Engineer: This site on the HigA family addiction module antidote protein mixes greasy side chains with a cluster of glutamates. How does a minibinder cover the former while giving the latter polar partners?

The target: MRKLKPVTPGELLREEFLIPMGLTQYGLAKEIGVPAQRIGDIVGGKRAITADTDLRLCRFFGLSNGYWLRAQAAYDTEVAEEALAKTLAKIRPWAGVPTHAGSRA

The starting binder: SDEEEERAARAKIDRIRELLESGDIAGARAVLKELSEVMRPWAQDMQEDMADFLRVYKEYRELRKRLQ

Analyst: It uses helix 2, helix 3 and the loop between them. All structures and binding effects here come from a computer model rather than from measurement. Each variant edits the binder and is compared with the running best.

Engineer: What do M50->L, L54->W and Y57->F do, all in helix 3?

Analyst: Computed binding goes down sharply. Originally M50 lies against target Y67, R70 and A71, L54 and Y57 meet target V7, and Y57 hydrogen-bonds to target E16. The variant cannot be placed reliably. Phenylalanine lacks the bonding hydroxyl and tryptophan may crowd position 54, but neither effect is isolated.

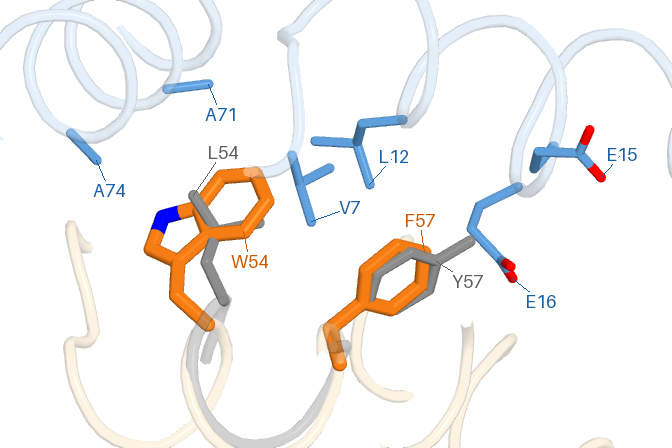
L54->W and Y57->F near target V7, L12 and E16, with old side chains gray, new ones orange and target residues blue. In every panel, a dashed line is a polar contact in that particular model; the discussion ignores those that don't recur across predictions.

Engineer: And M50->Y, Y57->R and K58->E?

Analyst: This variant is far less likely to bind, by the model, and its pose is uncertain. K58 normally touches target L4 and forms a salt bridge with target E78, so glutamate could bring repulsion. Disturbing the M50 and Y57 contacts may matter as much.

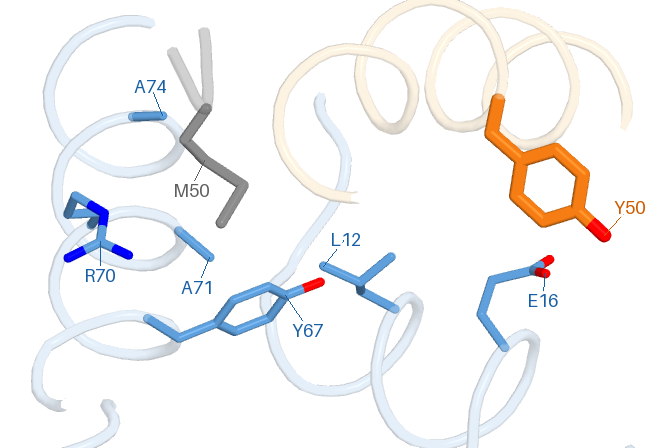
M50->Y, overlaid on the earlier pose, near target Y67, R70 and A71.

Engineer: What about A43->R in helix 2 with E62->R in helix 3?

Analyst: The pair underperforms badly in silico, leaving no dependable structure. A43 nestles against target E16 while its backbone bonds to target Y67, so arginine may not fit. The edit to E62, which touches target L4, could also contribute.

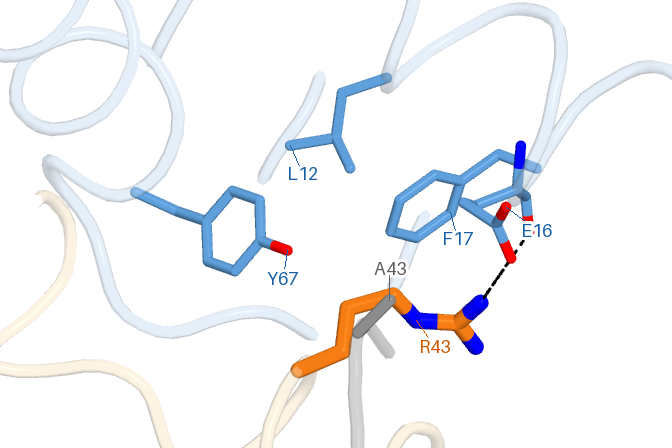
A43->R among target L12, E16, F17 and Y67.

Engineer: How does L54->F fare alone?

Analyst: Computed binding goes down steeply. Leucine rests on target V7; with phenylalanine, the model finds no convincing placement. Both are hydrophobic, so size or shape is the likely problem.

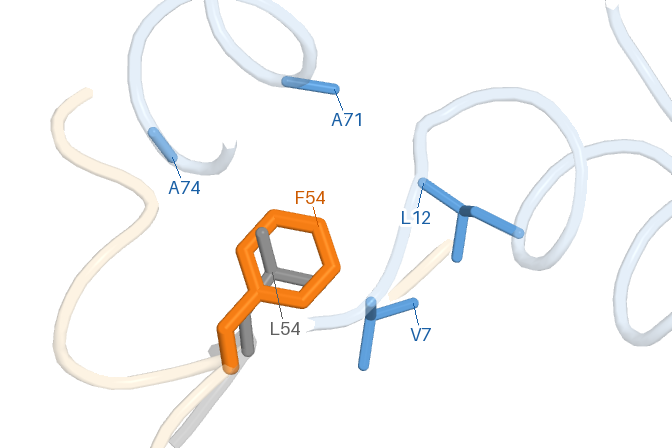
L54->F beside target V7, L12, A71 and A74.

Engineer: What about M46->L in the loop, with E62->D?

Analyst: The modelled interface holds about level, so the start remains the running best. Leucine keeps methionine's contact with target Y67. Aspartate stays against target L4 and adds a salt bridge to target R2, without evident benefit.

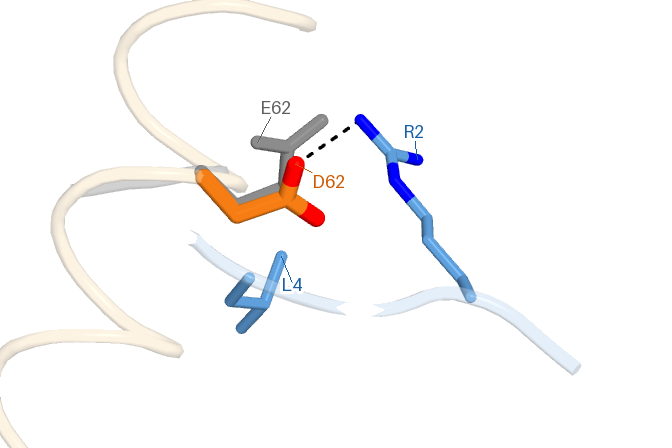
E62->D with target R2 and L4.

Engineer: And R40->M in helix 2?

Analyst: Computed binding is essentially unchanged, and R40 stays. Either side chain leans on target P20, suggesting that this contact needs a carbon chain more than a charge.

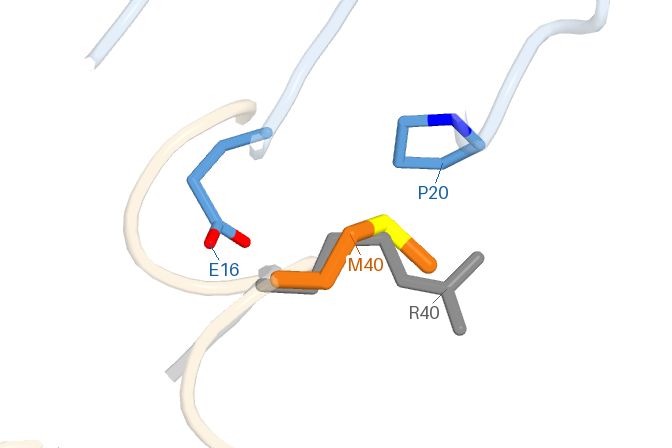
R40->M near target E16 and P20.

Engineer: What happens with A43->R, L54->I and R61->E?

Analyst: The modelled interface deteriorates severely, with no trustworthy pose. R61, in helix 3, ordinarily bonds to the backbone of target K5 and pairs with target E11, which glutamate would probably repel. However, A43->R appears in an earlier heavy loss, and isoleucine reshapes position 54, so the cause is unresolved.

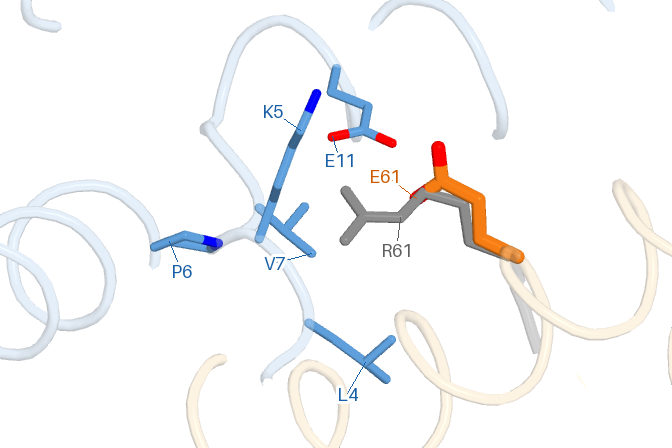
R61->E, overlaid on the earlier pose, near target K5 and E11.

Engineer: What does Q44->W do in helix 2?

Analyst: The modelled interface improves, making this the running best. Tryptophan preserves glutamine's hydrogen bond to the backbone of target E16 and its contact with target F17, and also reaches target M21 and F61. The indole probably suits this spot because it covers a hydrophobic patch while still donating a hydrogen bond.

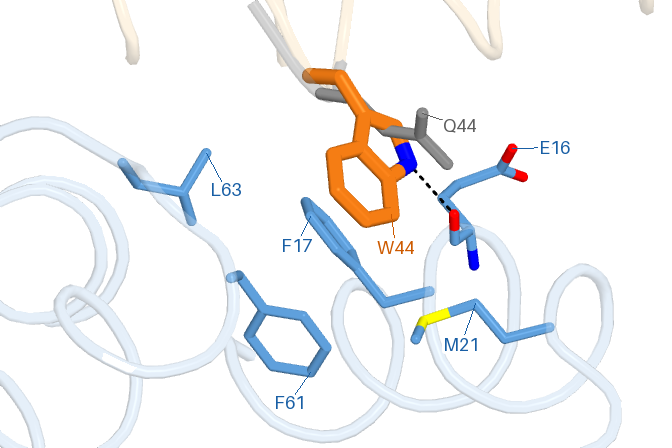
Q44->W with target E16, F17, M21 and F61.

Engineer: And M46->L with E62->D, on this background?

Analyst: Computed binding goes up, and both edits are carried forward. As before, L46 retains target Y67, while D62 retains target L4 and gains the bridge to target R2. Elsewhere, binder L54 picks up target A71 and binder A43 loses target E16. The pair's value seems to depend on W44, though the contacts do not show why.

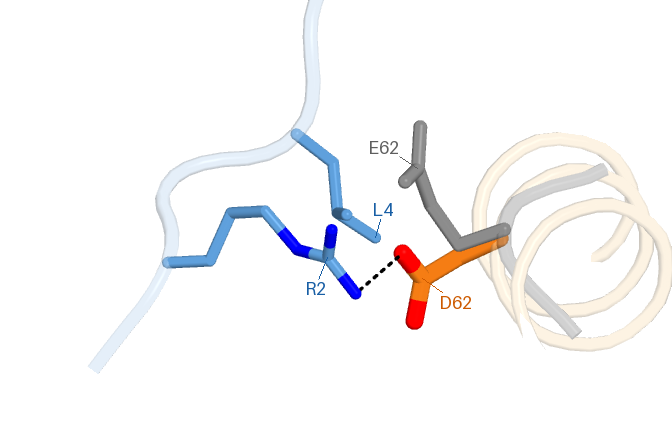
E62->D beside target R2 and L4.

Engineer: What about Q47->E in the loop?

Analyst: It performs about the same in silico and is not kept. Q47 bonds to target S64 and R70 in the starting design, but has no stable partner in the running best, and neither does glutamate. Binder L54 loses target A71 at little apparent cost.

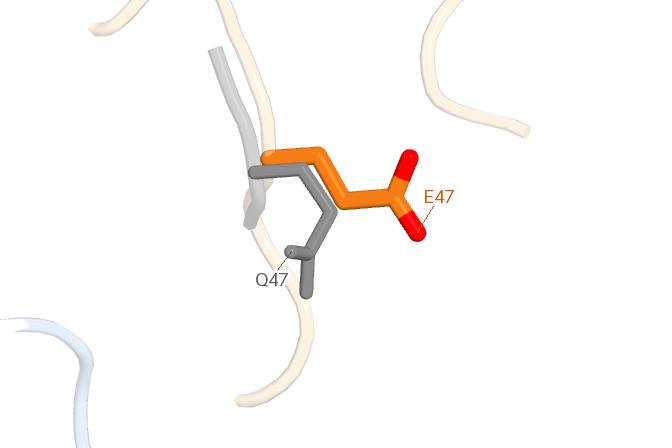
Q47->E, with no target residue close enough to draw.

Engineer: How about R61->L?

Analyst: That variant is less likely to bind, by the model, so R61 stays. Leucine touches target E15 but gives up the hydrogen bond to target K5 and the salt bridge to target E11. Binder Y57 gains target L12, binder R64 leans on target E15, and binder K58 loses target V7. The added packing apparently cannot replace arginine's polar bonds.

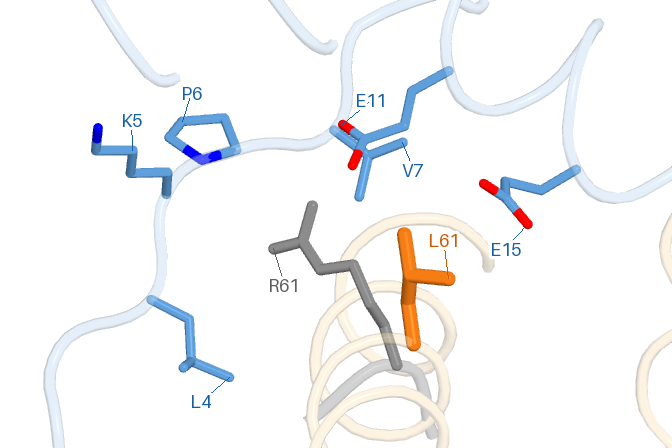
R61->L near target K5, E11 and E15.

Engineer: What comes of Q47->E, A51->D and Y57->W together?

Analyst: They outperform the running best in silico, and all are carried forward. Tryptophan keeps tyrosine's contacts with target V7 and E16, including the hydrogen bond, and extends to target E11 and E15. Position 47 remains unengaged, and position 51, in helix 3, only grazes target A74 either way. Binder A43 regains target E16 and binder K58 reaches target K5, while binder R64 loses its bridge to target E16. The broader ring is a plausible contributor, but no variant isolates it.

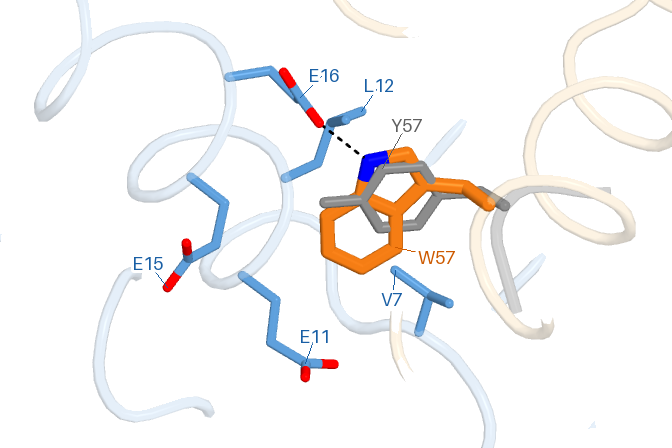
Y57->W among target V7, E11, E15 and E16.

Engineer: And E48->D in the loop?

Analyst: Computed binding hardly moves, and the edit is dropped. Neither acid engages the target consistently, which may be why shortening it matters little.

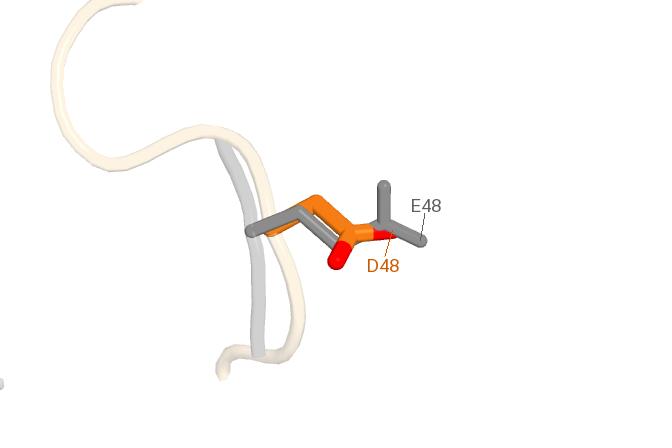
E48->D, with no target residue within drawing range.

Engineer: What about D14->A and E21->A in helix 1, with D52->E in helix 3?

Analyst: The variant is about as likely to bind, by the model, so the running best stands. None of these binder positions holds a lasting target contact before or after.

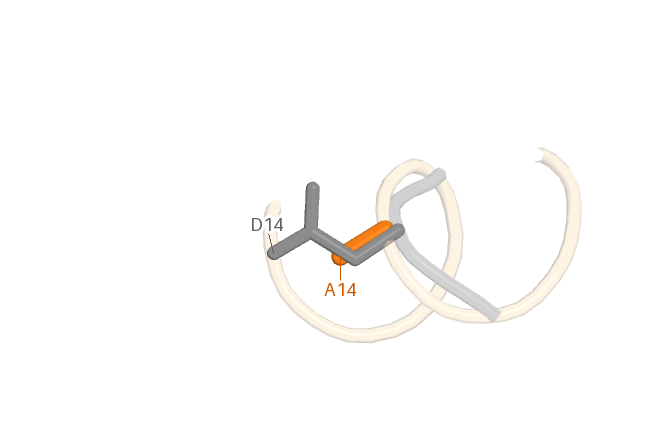
D14->A, with no target residue near enough to show.

Engineer: Does K65->E in helix 3 change anything?

Analyst: The modelled interface fares much the same, and K65 stays. Neither residue has a steady target partner. Binder W57 loses target E11, which suggests that contact is dispensable.

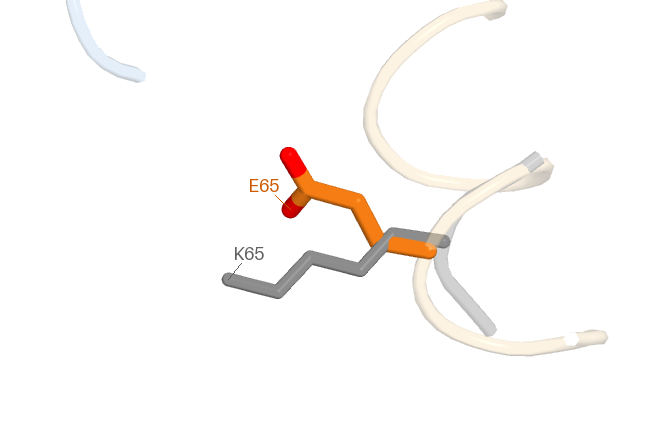
K65->E, with no target residue close enough to appear.

Engineer: And L46->R with L54->F?

Analyst: Computed binding goes down sharply, and neither is kept. Arginine still meets target Y67. Phenylalanine keeps target V7 and adds target L12, A71 and A74, but binder K58 loses target K5 and V7. The ring may wedge helix 3 out of position, consistent with L54->F alone, though R46 could share the blame. More contacts need not mean a better fit.

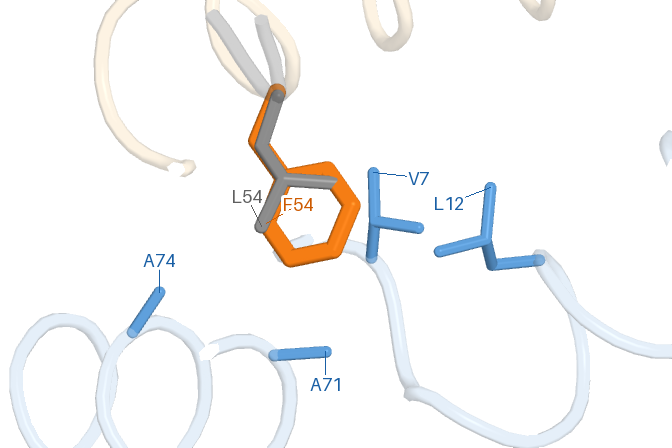
L54->F amid target V7, L12, A71 and A74.

Engineer: Which design comes out best overall?

Analyst: The one carrying Q44->W, M46->L, Q47->E, A51->D, Y57->W and E62->D. By the model, it is far more likely to bind than the start, and its interface is confidently predicted.

Its sequence: SDEEEERAARAKIDRIRELLESGDIAGARAVLKELSEVMRPWAWDLEEDMDDFLRVWKEYRDLRKRLQ

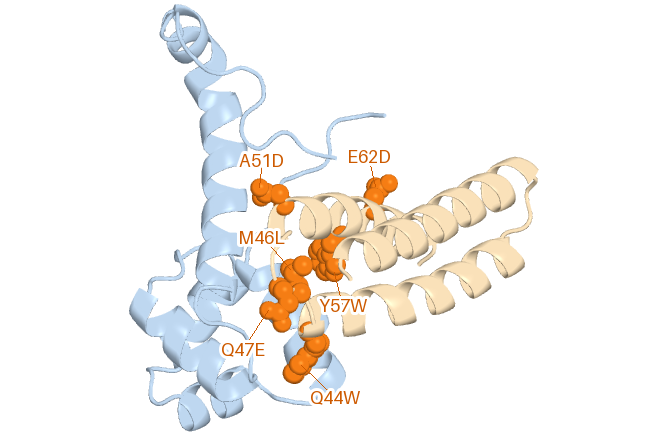
The whole final complex, with the target pale blue, the binder pale orange and side chains that differ from the start as orange spheres.

Engineer: So what does this target want from a binder?

Analyst: The predictions favor aromatic rings that also donate hydrogen bonds: tryptophan at 44, against target F17, M21 and F61, and, less certainly, at 57, beside target V7 and E16. They favor arginine at 61 for target K5 and E11. The best design also retains positive K58 and R64 opposite target E78 and E15, and hydrophobic L46, M50, F53 and L54 across target Y67, A71, L12 and V7. D62 rests on target L4, though its bridge to target R2 is absent from the final model.

The predictions argue against an aromatic ring at 54 and against removing the positive charge at 61. Arginine at 43 and glutamate at 58 are suspect, but only from combined edits. Changes confined to positions out of contact with the target leave computed binding about where it is.